Interviewer: The target is a bacterial acetyltransferase: MNNTKVAETIRLACLEAALEAYENAGISGLCAEGRWECAVQAIRDLNLESILSTPDSAHKDKSDISN

The starting minibinder is: SLEKKIKKLEKELEELKSAIQMLKAYRTQLNAMEEMFEMPGGAPEDTKEEVKEEKKELEESLDKAKKEYKKKEKELEKLEKELEELN

Predicted structure:
Amino acid sequence: MNNTKVAETIRLACLEAALEAYENAGISGLCAEGRWECAVQAIRDLNLESILSTPDSAHKDKSDISN
Amino acid sequence: SLEKKIKKLEKELEELKSAIQMLKAYRTQLNAMEEMFEMPGGAPEDTKEEVKEEKKELEESLDKAKKEYKKKEKELEKLEKELEELN
Repeated sequence: MNNTKVAETIRLACLEAALEAYENAGISGLCAEGRWECAVQAIRDLNLESILSTPDSAHKDKSDISN
Repeated sequence: SLEKKIKKLEKELEELKSAIQMLKAYRTQLNAMEEMFEMPGGAPEDTKEEVKEEKKELEESLDKAKKEYKKKEKELEKLEKELEELN
């Protein structure tokens, strides 16, 4: 269903962004708590409008707004 | 005019529908944060409670937006019937 696909797309984008930020923070030398905070911030920084404006597009697509 | 009112209301419904979809997307984002609370090094207790409060406020806003949508939808239906009777 369309709403289920959108929700899963957002969830996967959130988890991917969080894991990437966690890893990058570790490379930068942050402690585990600092890495976690970066991961949460990455989720908060997601551009949800771009995901919603791409009806049949997959997940981590750049929005038309970025263009 | 009646047609002008109908067009205005249709625009308001579309805007409200978009707002509801954004609120649902935000809810999904908060749910993903809660999934992360299960990971090693998880969130401090204050952060968990903050997200819990954000979800509560979000559900209230979503309920309010859905009720407003239904109210305007009924008003639109009434106006469309009035226009049809004039034609």

Designer: All structures and binding outcomes here are computed predictions, not measurements.

Interviewer: Is the binder's Thr28→Lys variant better than the starting design, our reference?

Designer: No, it is predicted to bind far more poorly. Thr28 sits against target Ala7 and Ile10, where a long, charged lysine may not fit. The variant has no reliable placement on the target.

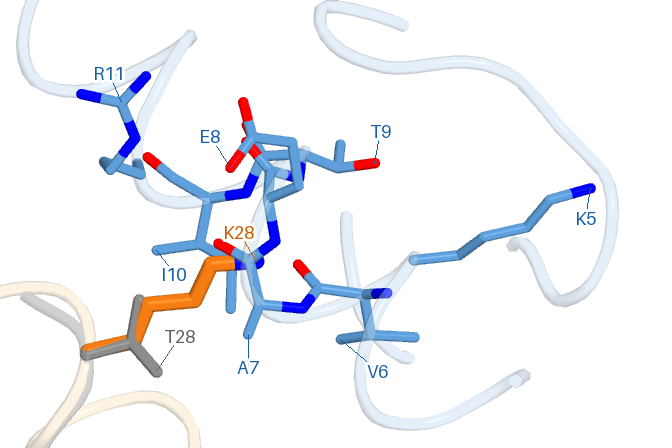
Thr28→Lys overlaid on the reference pose near target Ala7 and Ile10, with the old side chain gray, the new orange and target residues blue. In every panel, a dashed line is a polar contact in that particular model; the text goes by what most predictions agree on, which may be fewer bonds.

Interviewer: True or false: Gln29→His/Ala43→Met boosts affinity.

Designer: False; predicted affinity falls sharply. Gln29 touches target Cys14, Ile43 and Leu48 and hydrogen-bonds to Ile43's backbone, while binder Ala43 meets target Trp36. The variant's position is uncertain, and either substitution could be responsible.

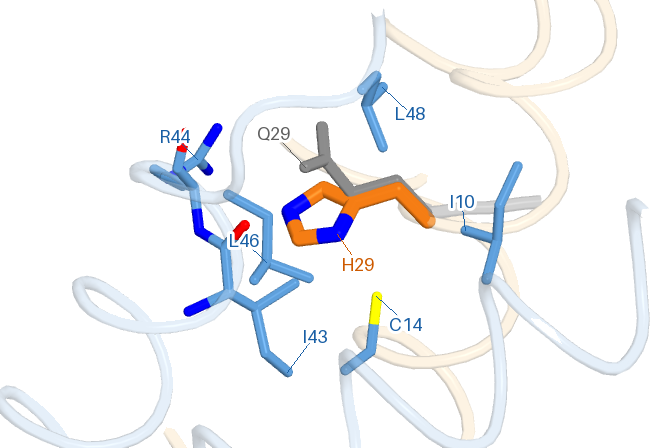
Gln29→His overlaid on the reference pose near target Cys14, Ile43 and Leu48.

Interviewer: How does Gln29→Lys/Glu35→Lys compare with the reference?

Designer: It probably underperforms, and no dependable complex emerges. Lys29 would bring charge into a nonpolar patch, and Lys35 could turn a salt bridge with target Arg11 into repulsion.

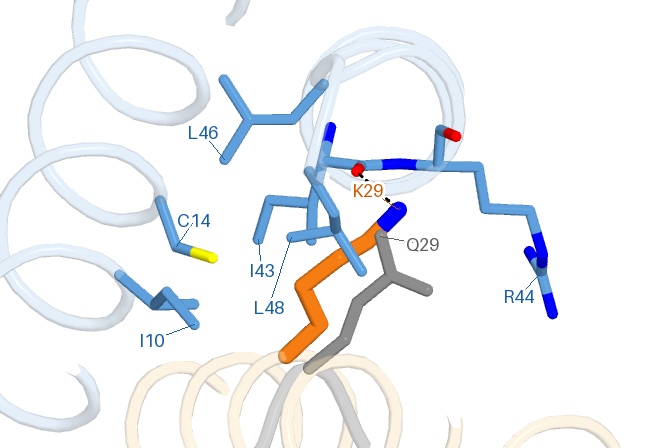
Gln29→Lys beside target Cys14, Ile43 and Leu48.

Interviewer: Does Glu14→Asp/Lys17→Tyr make a better binder?

Designer: Yes, it is predicted to bind better and becomes the reference. Neither original residue has a steady partner. Asp14 now forms a salt bridge with target Lys60. Tyr17, offering both a ring and a hydroxyl, lies against target Lys60, Asp64 and Ile65 and hydrogen-bonds to Asp64 and the His59 backbone. Both substitutions may contribute.

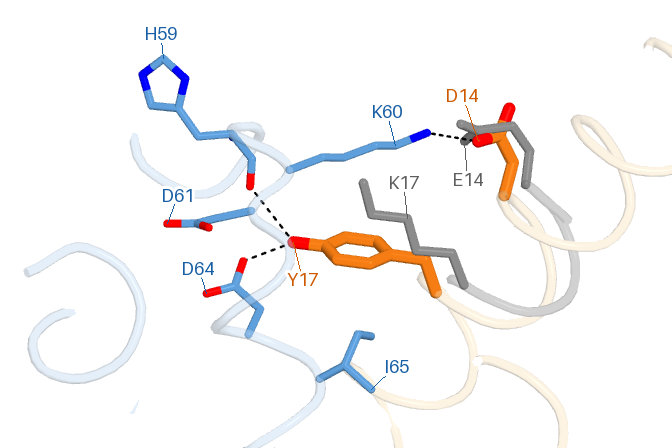
Glu14→Asp/Lys17→Tyr beside target His59, Lys60, Asp64 and Ile65.

Interviewer: True or false: Ala43→Pro raises affinity.

Designer: False; computed affinity stays level, so alanine remains. Either loop residue touches target Trp36, and a few contacts lost elsewhere carry no apparent cost.

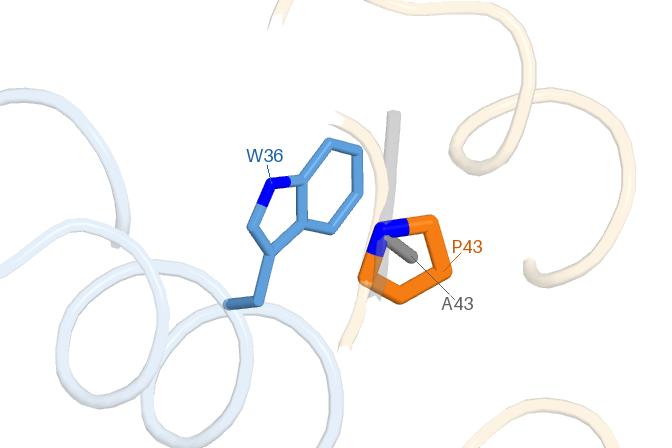
Ala43→Pro beside target Trp36.

Interviewer: Evaluate Gln29→Met against the reference.

Designer: It probably matches the reference, which stays. Methionine keeps contact with target Cys14 and Ile43 but loses Leu48 and the backbone hydrogen bond, suggesting that a flexible nonpolar chain can do without that bond.

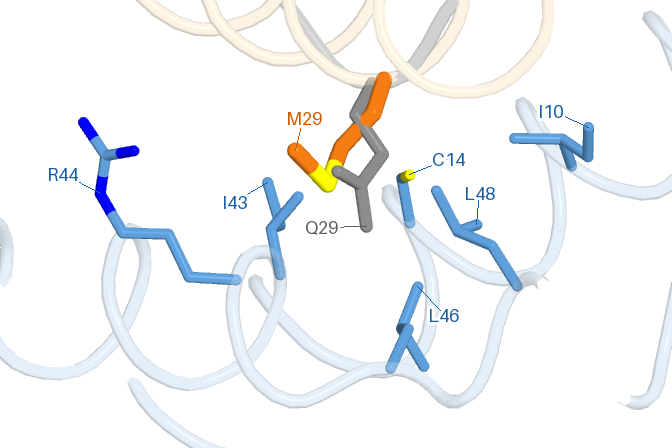
Gln29→Met beside target Cys14, Ile43 and Leu48.

Interviewer: Is Gln29→Met/Glu73→Asp a better binder?

Designer: No, it is predicted to be on par and is not kept. Met29 covers target Cys14, Ile43 and Leu48, as glutamine does. On the binder's second helix, the shorter Asp73 preserves the salt bridge to target Lys62.

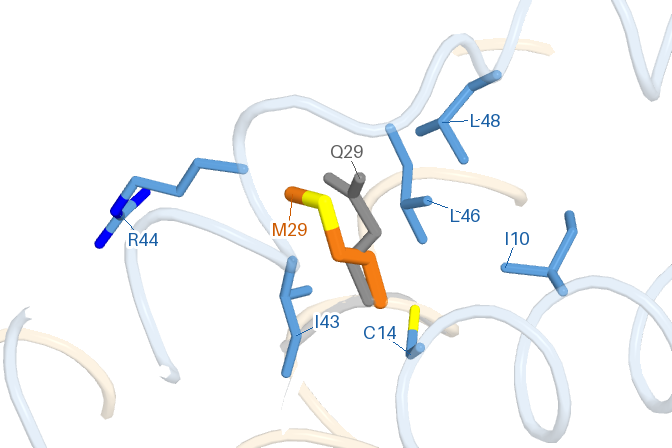
Gln29→Met among target Cys14, Ile43 and Leu48.

Interviewer: True or false: Met36→Phe strengthens binding.

Designer: True, predicted affinity rises, making this the reference. Near the end of the binder's first helix, methionine touches target Leu15, Ala18, Leu19 and Trp36. Phenylalanine gives up Leu15 here but adds target Tyr22 and Ala39, while binder Phe37 gains target Val40. The broad ring plausibly fills this nonpolar, partly aromatic surface better.

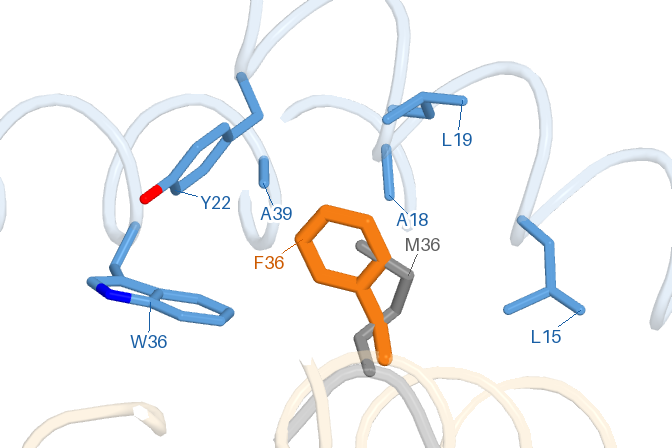
Met36→Phe among target Ala18, Leu19, Tyr22, Trp36 and Ala39.

Interviewer: How does Gln29→Trp/Lys70→Tyr fare?

Designer: It probably falls far below the reference, with no trustworthy binding arrangement. Binder Lys70 has no steady contact to lose, so I suspect tryptophan crowds target Cys14 and Ile43, though the pairing leaves that unproven.

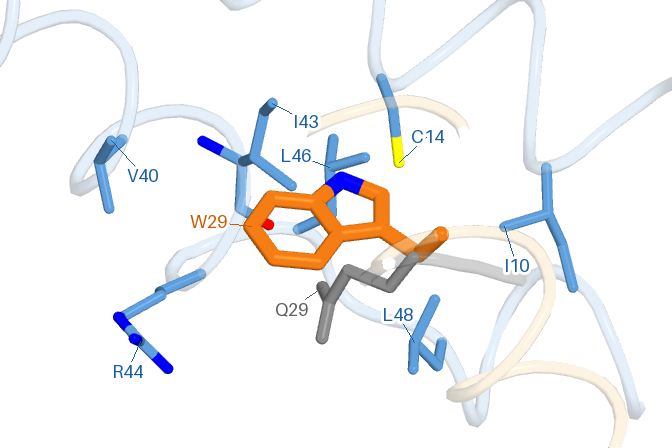
Gln29→Trp overlaid on the reference pose near target Cys14 and Ile43.

Interviewer: Is Lys70→Leu alone an improvement?

Designer: No, modelled binding is on par, and lysine stays. Neither side chain consistently reaches the target, so the added hydrophobic surface presumably goes unused.

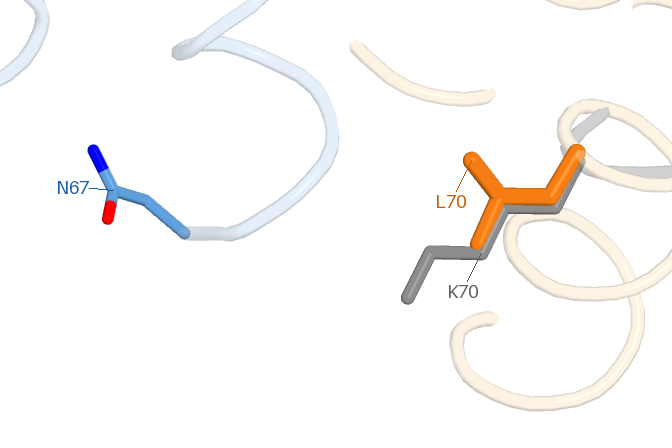
Lys70→Leu with target Asn67.

Interviewer: True or false: Asp14→Glu/Met22→His increases affinity.

Designer: False; expected affinity is level, and neither is kept. Glu14 only grazes target Lys60, losing the salt bridge. His22 retains methionine's contacts with target Glu49 and Leu52, drops Leu48 and hydrogen-bonds to Glu49. Gains and losses may cancel.

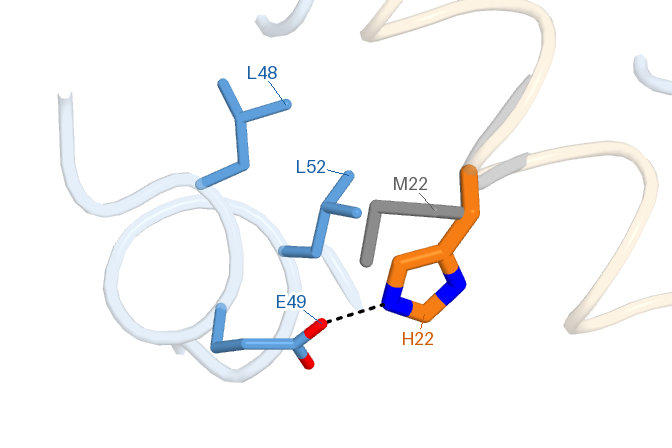
Met22→His beside target Leu48, Glu49 and Leu52.

Interviewer: Evaluate Met22→Leu/Glu35→Asp.

Designer: It probably underperforms by a wide margin. Leu22 loses target Leu48, while Asp35 loses both the salt bridge to target Arg11 and contact with Leu15. Since the His22 variant tolerates losing that Leu48 contact, the shortened acid is the likelier cause, though it is not isolated.

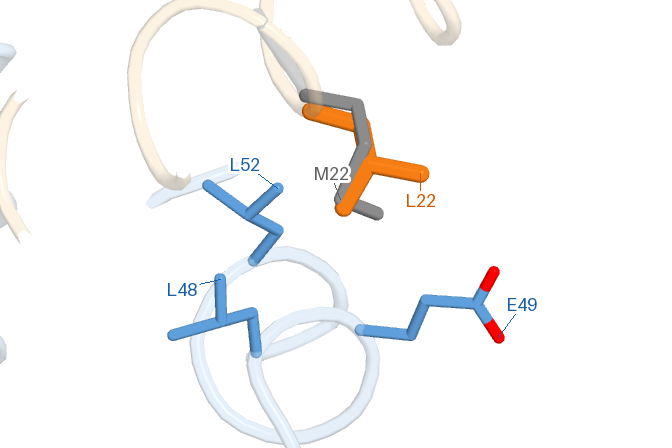
Met22→Leu beside target Leu48, Glu49 and Leu52.

Interviewer: Does Gln29→Glu/Tyr69→Asn bind better?

Designer: No, predicted binding is much poorer. Glu29 still touches target Cys14 and Ile43 but lacks glutamine's amide to donate the backbone hydrogen bond. Asn69 loses tyrosine's contact with target Ile65. The binder also shifts, and its Glu73 parts from target Lys62. Either substitution could drive this.

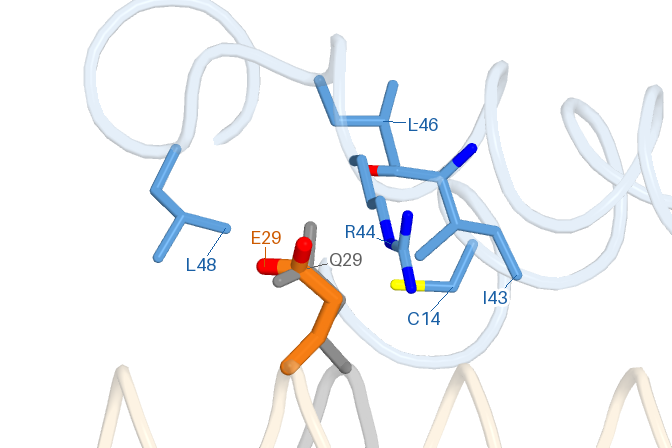
Gln29→Glu beside target Cys14 and Ile43.

Interviewer: True or false: Thr47→Met/Lys66→Gln boosts affinity.

Designer: True, computed affinity goes up, and both second-helix substitutions join the reference. Thr47 merely brushes target Val40, whereas the longer methionine rests against Trp36, Glu37 and Val40. Gln66 keeps lysine's contact with target Ile65 and moves its hydrogen bond from the backbone of target Ser66 to that of Ile65. Binder Gln21 also gains a bond to target Asp64's backbone. The credit cannot be divided.

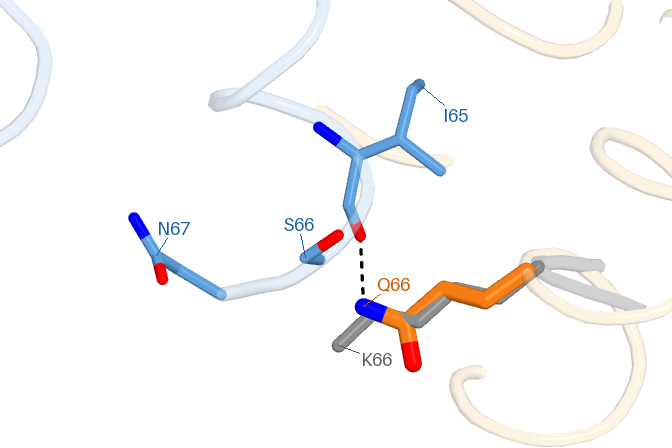
Lys66→Gln beside target Ile65, Ser66 and Asn67.

Interviewer: How does Ile20→Pro/Gln66→Pro compare?

Designer: It probably does far worse than the reference. Both positions let go of target Ile65, and binder Asp14 and Tyr17 lose contacts too. Proline cannot donate a backbone hydrogen bond, so it may distort both helices.

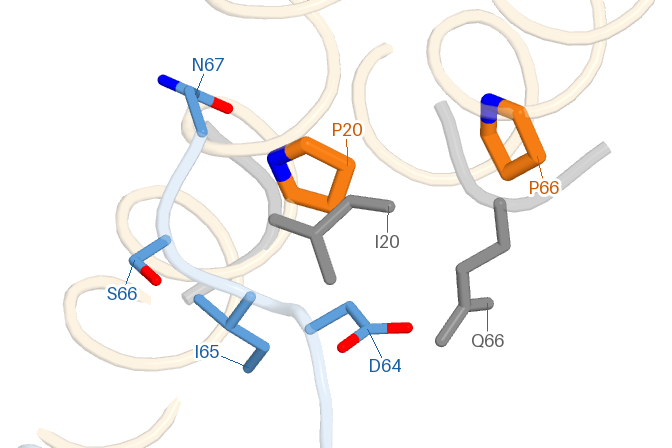
Ile20→Pro/Gln66→Pro near target Asp64, Ile65 and Ser66.

Interviewer: Does Gln29→Met improve the current reference?

Designer: No, they are predicted to be on par, so glutamine stays. Methionine holds target Cys14 and Ile43 and adds Leu48, perhaps offsetting the lost hydrogen bond.

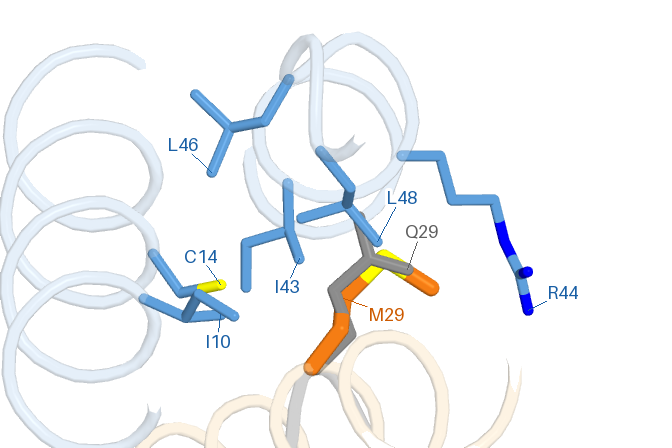
Gln29→Met near target Cys14, Ile43 and Leu48.

Interviewer: True or false: Gln21→Leu/Gln29→Phe tightens binding.

Designer: False; predicted affinity drops steeply, and the binder cannot be placed reliably. Neither new side chain can reproduce the glutamines' hydrogen bonds to the target backbone at Asp64 and Ile43. Methionine manages without the latter, so at position 29 ring bulk is the more plausible problem.

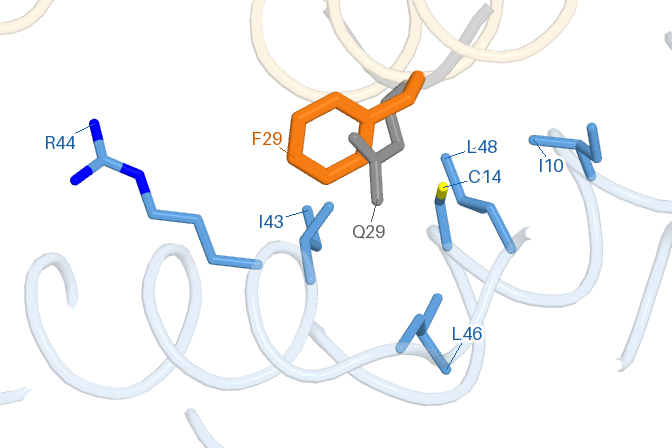
Gln29→Phe beside target Cys14, Ile43 and Leu48.

Interviewer: Evaluate Tyr17→Lys/Glu35→Lys.

Designer: It probably underperforms severely, with no convincing docked structure. It removes the tyrosine lying along target Lys60, Asp64 and Ile65, and the acid paired with target Arg11. The new lysines may also be repelled by Lys60 and Arg11.

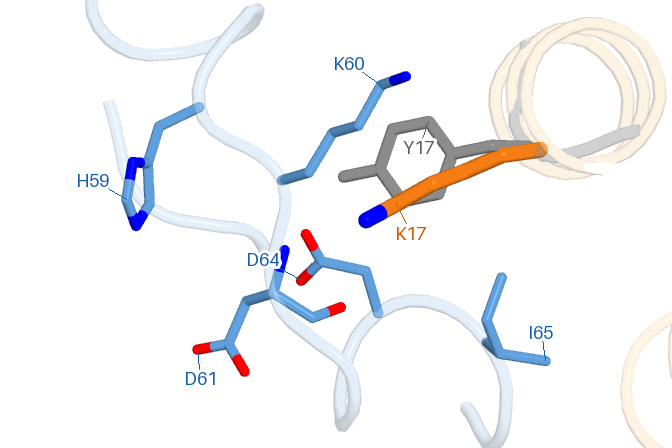
Tyr17→Lys overlaid on the reference pose near target Lys60, Asp64 and Ile65.

Interviewer: Is Met22→Phe/Pro40→Ile a better binder?

Designer: No, predicted binding is comparable, and the reference stands. Phe22 touches target Leu48, Glu49 and Leu52, as methionine does. Unlike proline, Ile40 reaches target Tyr22 and Trp36, but binder Met39 loses those same partners, suggesting an even trade.

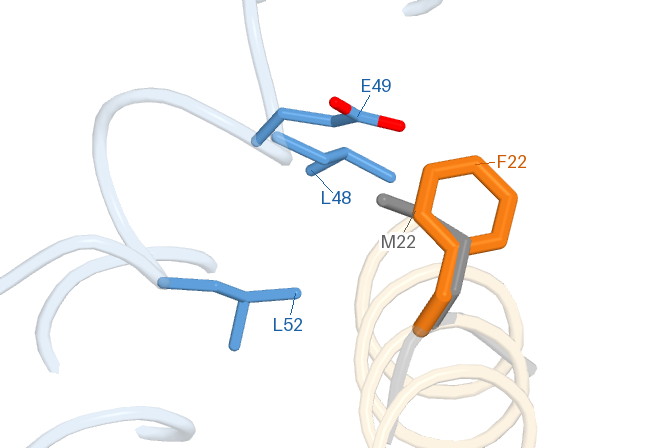
Met22→Phe beside target Leu48, Glu49 and Leu52.

Interviewer: Which design is best overall?

Designer: The one carrying Glu14→Asp/Lys17→Tyr/Met36→Phe/Thr47→Met/Lys66→Gln, which has a confidently modelled interface and is predicted to bind far better than the start: SLEKKIKKLEKELDELYSAIQMLKAYRTQLNAMEEFFEMPGGAPEDMKEEVKEEKKELEESLDKAQKEYKKKEKELEKLEKELEELN

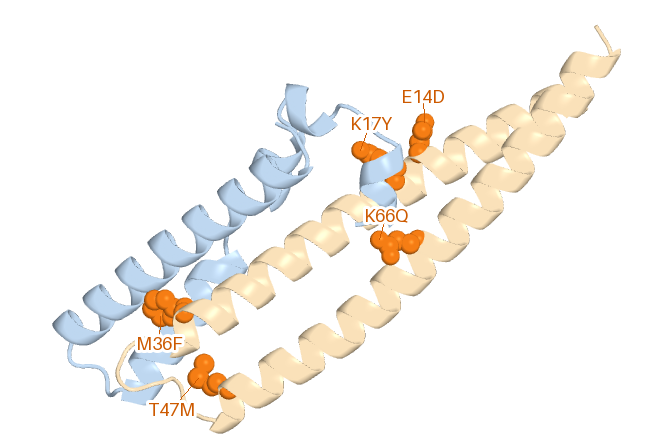
The final complex, with the target pale blue, the binder pale orange and side chains that differ from the start as orange spheres.

Interviewer: What does this target want from a binder?

Designer: The predictions favor large nonpolar side chains around target Trp36: phenylalanine at binder position 36, the only substitution to help alone, alongside Phe37 and Met47. Along the target's stretch from His59 to Ile65, they favor packing mixed with polar bonds, supplied by binder Asp14, Tyr17 and Gln66 and supported by Ile20, Gln21 and Tyr69.

Between these patches, they favor the binder's compact Thr28, a flexible, uncharged glutamine or methionine at 29, and a glutamate at 35 long enough to reach target Arg11. Binder positions 22, 43, 70 and 73 tolerate some change.

They argue against lysine at 28. On the weaker evidence of paired substitutions, they also discourage rings or charges at 29, a shorter or positive side chain at 35, and prolines within the helices.